The target is a bacterial protein of the polyketide cyclase / dehydrase and lipid transport family: MPRMPRPGAVRDRHGLTLPRGERVLAWARAADGSVVAGSRDALHAAEPDGGTLRIAWEQVEAADWDQDTGVLRVSEVGAWGSARPEHAWTFEDTGRLLELVRERVTASVLFQRHVPVAGRRGLRVIARRAPSGAAPVQWVYEYDEGLDPDDPTVRASAAAALAQAREQLGEL

The starting binder is a nanobody: QVQLVESGGGLVQAGGSLRLSCAASGFTVEDVNMYWYRQAPGKEREWVAAIYIINGMTEYADSVKGRFTISRDNAKNTVYLQMNSLKPEDTAVYYCYVRLINEYWGQGTQVTVSA

This is the structural model for those sequences.
């Protein structure tokens, strides 16, 4: 029985749904039976129950590996002011997947600057974009521990830092 | 207003060394990823090296690993490519590159490695 893939996507031998011309560069099987893989453009996952996930590298806000528990935690940028989607998988062996994830997320960060607000404490203004192509830039703040993002002084500093960063990047 | 100006190219014998410089203006090199590319006669432009803003991570094409080193001097707003143990196949025009909203290339600097 032939499989009928979605337009512009195909399933591979791991049950991953990949856009045409995109291939797996590294993969690992999680403890729950999920397959997690990286392509040039995205992180992919296929769950045992047939669920699939694709996160473009520029939409990965953070990827953290906990060596003691073997958990890879991936967060998405998400919408401004909303909770960031999080995903976690447990691995005994990540193969080359962890190295690929780190490399791809690193390449997706276009701009980063720390701006002090209170002494040495401040915020980081980050621009993310697909490692190739003309996708829109996504702007993210990271606040140092102890800063209140809702404090009016912090918000004013964040807005000023973003304006300066956009100007330097050529958005204005 | 973004400009990249390469320098330091020249003629050198195989086994020699050169250091290329890329002076940047219109942006701060410390805040962005910076790259070197090269283009040999009759070939497509190929990536050579990258220096990333995250942890100062560097990355190299297999053909130059262990021989070339990318670095930056933030006070001078300049990126370097130290090229050691040069081979005739390293002969190319070398370009500094940055991707902001737009892509920017330098004018290139010629490196010629004689046997």

Residues are numbered sequentially along each chain, not by an antibody scheme. All structures and outcomes here are predicted, not measured.

The target's site includes a helix bearing Glu103 and Thr106, the stretch from Val109 to Arg113, the loop from Arg129 to Gly133, and a patch around Val137 and Leu169. The binder's CDR2 lies against the helix and shares the following stretch with CDR1, while CDR3 meets the loop and the patch. Each mutant is made from the best design so far, called the parent.

## Mutant 1

Problem: What does Asn33→His in CDR1 do?

Solution: The modelled interface improves, and this becomes the parent. Asn33 hydrogen-bonds to the backbone of target Val109. Histidine keeps that bond, adds one to the Thr106 backbone and rests against Thr106, which may explain the gain.

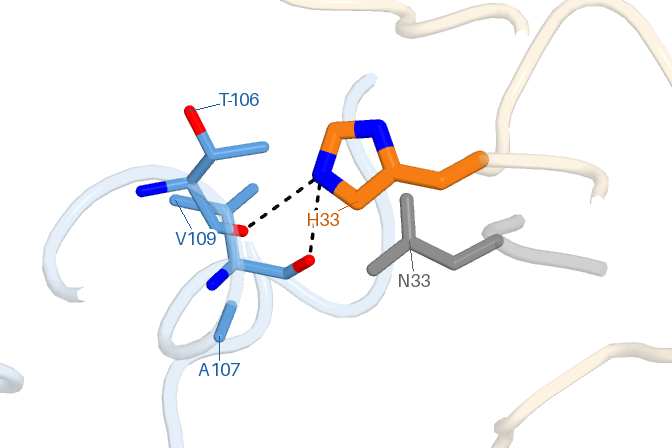
Asn33→His beside target Thr106, Ala107 and Val109, with the old side chain gray, the new one orange and target residues blue. Each close-up shows one of several predicted models, with close polar atoms joined by dashes; the description keeps to bonds found in a majority of the models.

## Mutant 2

Problem: How does Ile53→Arg in CDR2 fare?

Solution: Computed binding goes down sharply, so the parent stays. Ile53 lies against target Phe111 and Gln112, whereas the mutant cannot be placed reliably. A long, charged side chain probably suits this partly nonpolar spot badly.

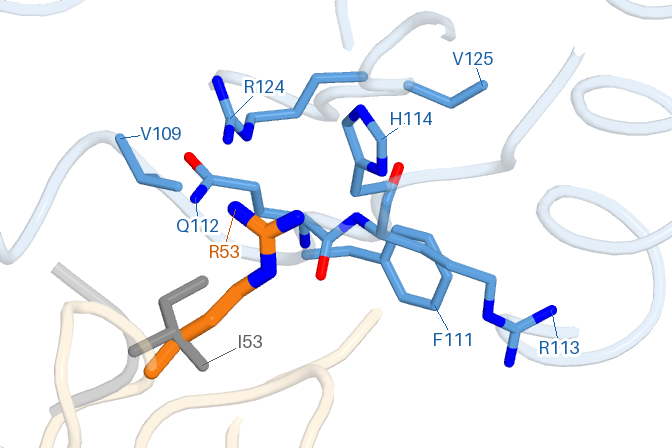
Ile53→Arg laid onto the parent's pose, near target Val109, Phe111 and Gln112.

## Mutant 3

Problem: What follows from Ile101→Asn in CDR3?

Solution: The mutant is a poorer predicted binder and is dropped. Ile101 touches target Val137, Leu169 and Glu171, and its backbone bonds to Arg129. Asparagine keeps only Leu169, where a new backbone bond apparently cannot replace the lost contacts.

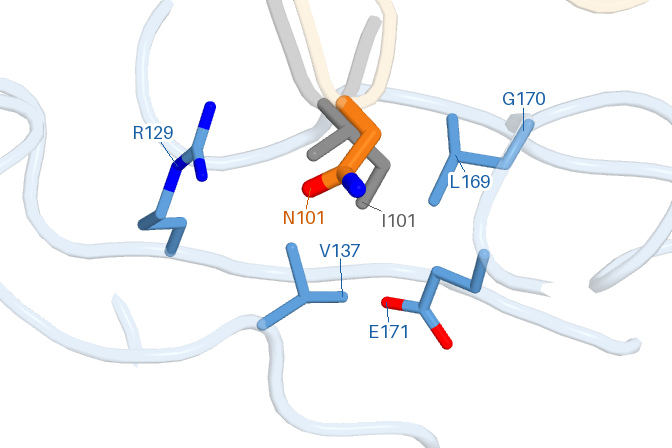
Ile101→Asn among target Arg129, Val137 and Leu169.

## Mutant 4

Problem: What is the effect of Tyr52→Pro in CDR2?

Solution: Predicted binding is improved, and Pro52 is carried forward. Tyrosine leans on target Thr106, which proline only grazes, while binder Ile54 gains contact with target Val105. These contacts hardly explain the gain; proline may favor a useful loop shape.

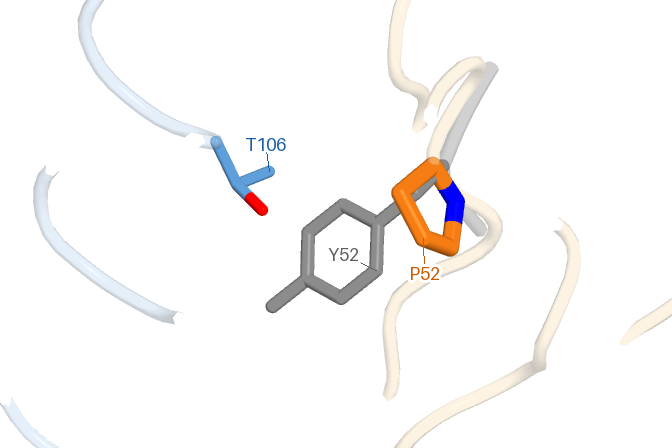
Tyr52→Pro beside target Thr106.

## Mutant 5

Problem: How does Ile101→Trp compare with the parent?

Solution: It is much less likely to bind, by the model, and is set aside. Tryptophan keeps contact with target Val137, Leu169 and Gly170 and reaches Glu171, but trades the backbone bond to Arg129 for one to Leu169. The contacts do not account for so large a fall.

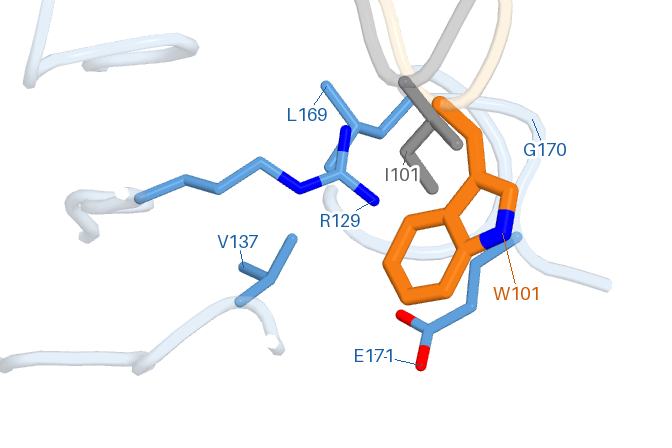
Ile101→Trp among target Arg129, Val137, Leu169 and Glu171.

## Mutant 6

Problem: What happens with Ile101→Glu + Tyr104→Arg?

Solution: The modelled interface deteriorates badly, and neither edit is kept. Arg104 makes new contacts with target Glu171 and Leu172, but Glu101 loses Arg129, Leu169 and Gly170, retaining only Val137. A charge on this nonpolar patch is a plausible cause, though the edits are not separated.

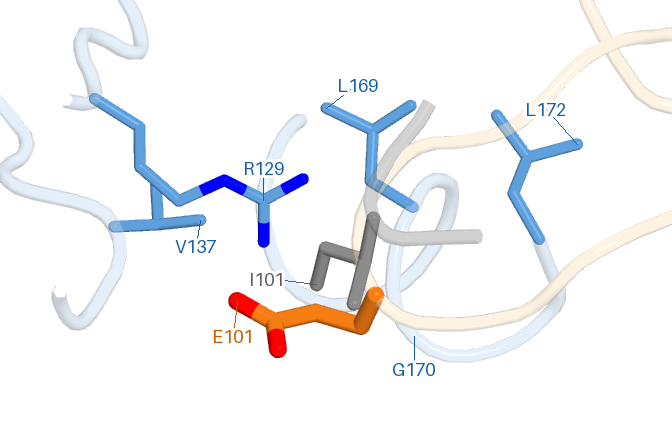
Ile101→Glu near target Arg129, Val137 and Leu169.

## Mutant 7

Problem: What happens with His33→Asn + Ile101→Trp?

Solution: Computed binding goes up, and both edits enter the parent. Asn33 keeps the bonds to the backbone of target Thr106 and Val109. Trp101 covers the Val137 patch, its backbone now bonding to both Arg129 and Leu169, and binder Thr28 gains a bond to target Gln168. Only residue 33 differs from mutant 5, so alongside Pro52 and Trp101 the model prefers asparagine there, perhaps because it lets the binder seat differently.

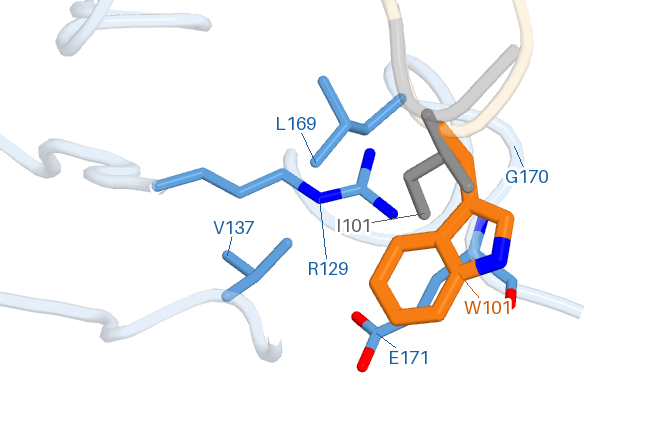
Ile101→Trp, one edit of the pair, with target Arg129, Val137 and Leu169.

## Mutant 8

Problem: How does Arg99→Asp + Trp101→Glu fare in CDR3?

Solution: Predicted binding is greatly reduced, and the parent stands. Asp99 forms a salt bridge with target Arg129 but gives up arginine's bonds to the backbone of Ala130, Pro131 and Gly133. Glu101 loses target Leu169, Gly170 and Glu171. Either loss could outweigh the new charge pair.

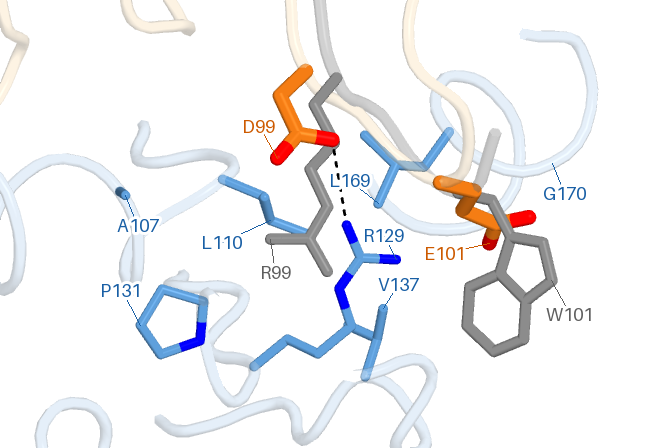
Arg99→Asp + Trp101→Glu near target Arg129, Pro131, Val137 and Leu169.

## Mutant 9

Problem: What does Gly26→Gln in CDR1 do?

Solution: Predicted binding is essentially unchanged, and Gly26 stays. Both residues merely brush target Gln168, suggesting a position at the rim of the interface.

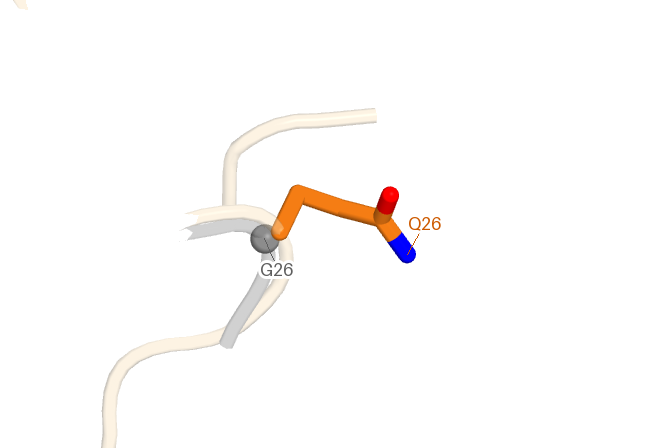
Gly26→Gln, with no target residue close enough to draw.

## Mutant 10

Problem: What follows from Thr28→Asp + Ile53→Lys?

Solution: This is a far poorer predicted binder and is discarded. In the parent, Thr28 hydrogen-bonds to target Gln168, and Ile53 sits against Val109, Phe111 and Gln112. The mutant has no dependable placement. The charge at 53 recalls mutant 2, but Asp28 may share the blame.

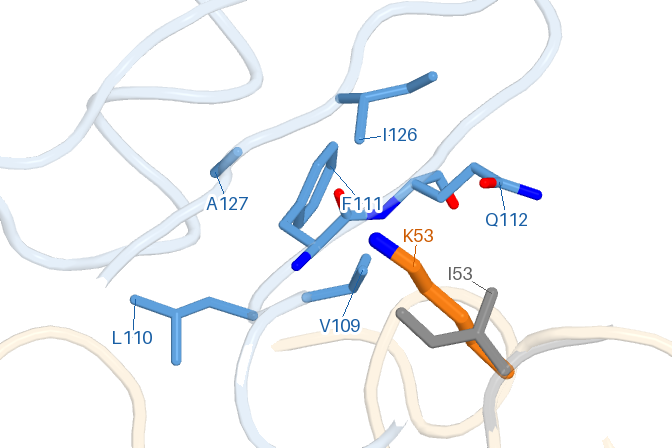
Ile53→Lys laid onto the parent's pose, near target Val109, Phe111 and Gln112.

## Mutant 11

Problem: What is the effect of the reversal Trp101→Ile?

Solution: Computed binding holds about level, and the parent keeps Trp101. Isoleucine makes the same backbone bonds to target Arg129 and Leu169 and covers much of the same patch. With Asn33 present, either hydrophobic residue serves, which suggests that mutant 7 owes its gain mainly to Asn33.

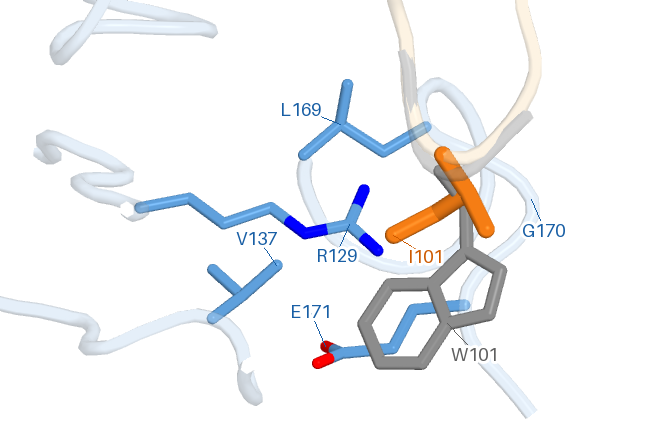
Trp101→Ile among target Arg129, Val137 and Leu169.

## Mutant 12

Problem: How does Arg99→His compare with the parent?

Solution: The modelled interface deteriorates severely, so Arg99 stays. Histidine hydrogen-bonds to target Arg129 but loses Leu110, Ser132 and the bonds to the loop's backbone. It is probably too short to reach the carbonyls that arginine engages.

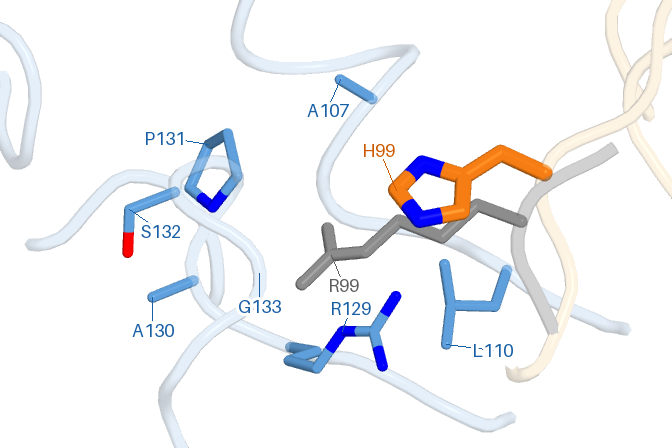
Arg99→His beside target Leu110 and the loop from Arg129 to Gly133.

## Mutant 13

Problem: What does Gly26→Ala do?

Solution: The mutant is about as likely to bind, by the model, and is not adopted. Like glycine and glutamine, alanine only skims target Gln168.

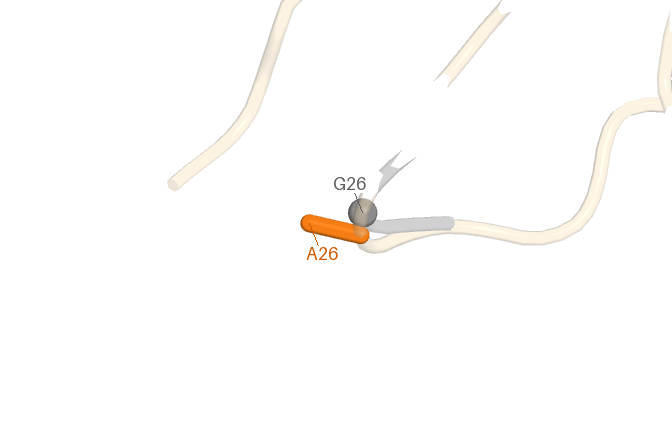
Gly26→Ala, with no target residue near enough to show.

## Mutant 14

Problem: How does Leu100→Gln in CDR3 fare?

Solution: Computed binding goes down steeply, and Leu100 is retained. Leucine nestles against target Leu169 while its backbone bonds to Arg129. With glutamine, the model finds no convincing arrangement, suggesting that the nonpolar contact between the leucines matters.

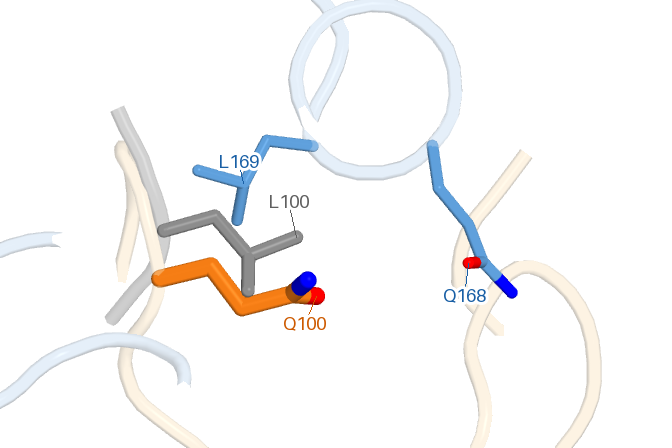
Leu100→Gln near target Gln168 and Leu169.

## Mutant 15

Problem: What follows from Glu59→Met in CDR2?

Solution: The mutant is a better predicted binder and becomes the parent. Glutamate scarcely reaches target Arg102, Glu103 and Thr106, whereas methionine settles against them. Its flexible, neutral chain probably fits their carbon-rich parts, and it removes a negative charge near Glu103.

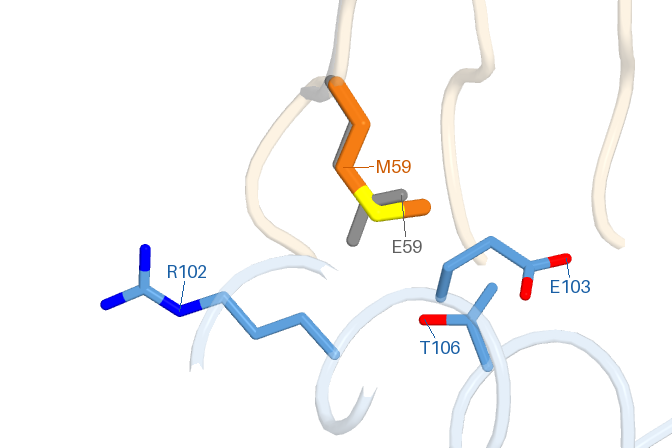
Glu59→Met beside target Arg102, Glu103 and Thr106.

## Mutant 16

Problem: What is the effect of Arg99→Leu?

Solution: Predicted binding is reduced, and the edit is dropped. Leucine preserves contact with target Leu110 and removes the like charge near Arg129, but its side chain cannot hydrogen-bond to the loop. Those bonds seem worth more than any repulsion costs.

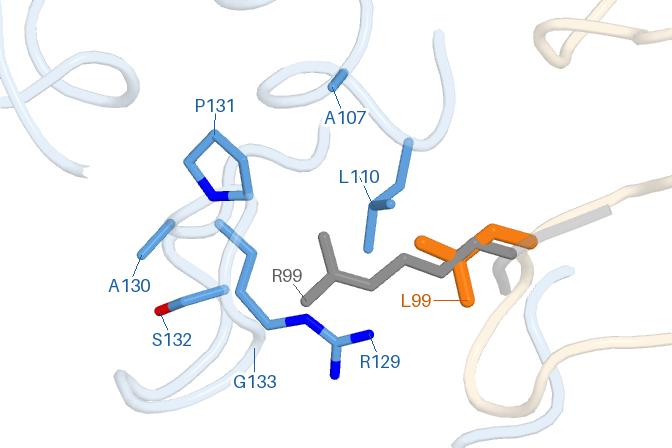
Arg99→Leu beside target Leu110 and the loop from Arg129 to Gly133.

## Mutant 17

Problem: How does Asn33→Lys compare with the parent?

Solution: It is far less likely to bind, by the model, so Asn33 remains. Asparagine bonds to the backbone of target Thr106 and Val109, while the lysine mutant cannot be positioned with confidence. This close approach may leave no room for a long, charged chain.

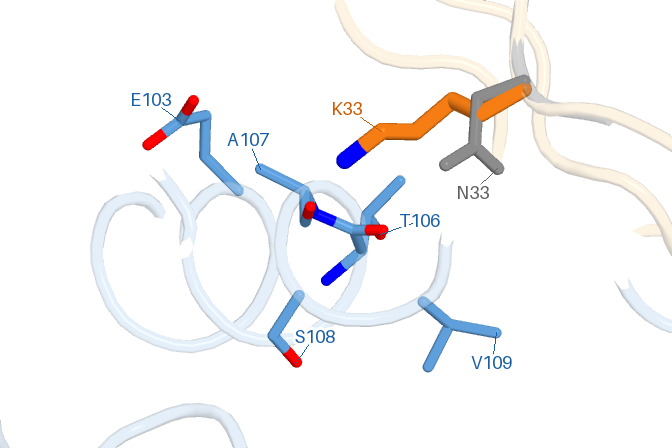
Asn33→Lys laid onto the parent's pose, near target Glu103, Thr106 and Val109.

## Mutant 18

Problem: What happens with Gly26→Tyr + Phe27→Thr?

Solution: The modelled interface deteriorates, and the parent stands. Residue 26 still grazes target Gln168, while residue 27 loses its faint contact there. Binder Thr28 and Trp101 lose backbone bonds to target Gln168 and Leu169, respectively. Phe27 may support the shape of CDR1, but neither edit is tested alone.

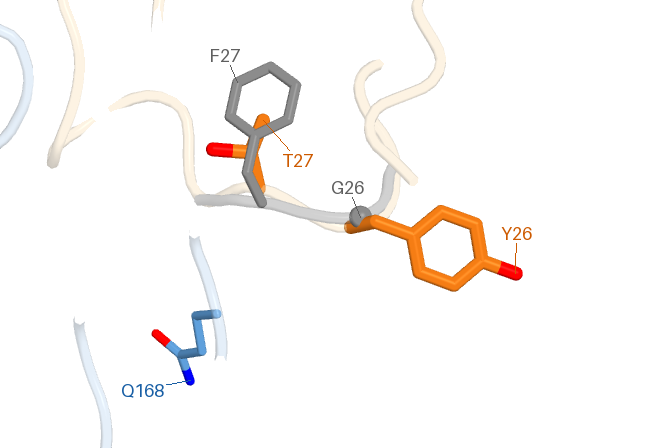
Gly26→Tyr + Phe27→Thr near target Gln168.

## The resulting design

The best design is mutant 15, a far better predicted binder than the start, with a confidently modelled interface. Its net edits are Tyr52→Pro + Glu59→Met + Ile101→Trp.

Its sequence is: QVQLVESGGGLVQAGGSLRLSCAASGFTVEDVNMYWYRQAPGKEREWVAAIPIINGMTMYADSVKGRFTISRDNAKNTVYLQMNSLKPEDTAVYYCYVRLWNEYWGQGTQVTVSA

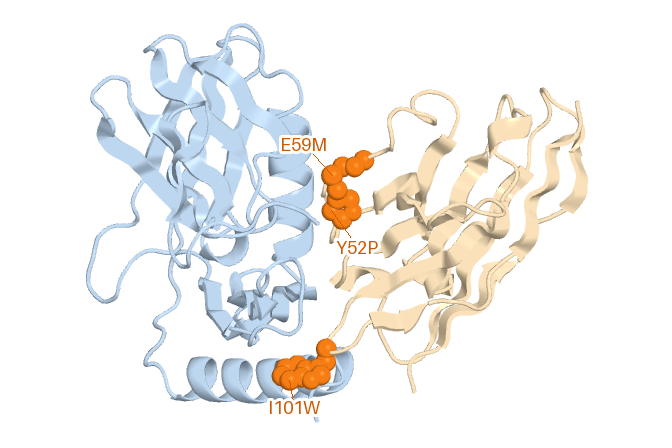
The final complex, with the target pale blue, the binder pale orange and side chains that differ from the start as orange spheres.

## What this target wants

In CDR3, the predictions favor Arg99, which bonds to the backbone of target Ala130, Pro131 and Gly133. Next to it they favor hydrophobic residues facing target Leu169: leucine at 100 and, given Asn33, tryptophan or isoleucine at 101.

In CDR1, they favor a compact hydrogen-bond donor at 33 for the backbone of target Thr106 and Val109. Histidine does better in the starting design, and asparagine once Pro52 is present. Binder Thr28 bonds to target Gln168, and binder Asp31 forms a salt bridge with target Arg113, though neither is tested alone.

In CDR2, they favor Pro52, nonpolar Ile53 against target Phe111, and Met59 along the helix. Framework residues Asp62 and Lys65 add untested salt bridges to target Arg96 and Glu99.

The predictions argue against replacing Arg99, placing long positive side chains at 33 or 53, and putting polar or acidic ones on the Leu169 patch. Substitutions at binder position 26 bring no predicted gain.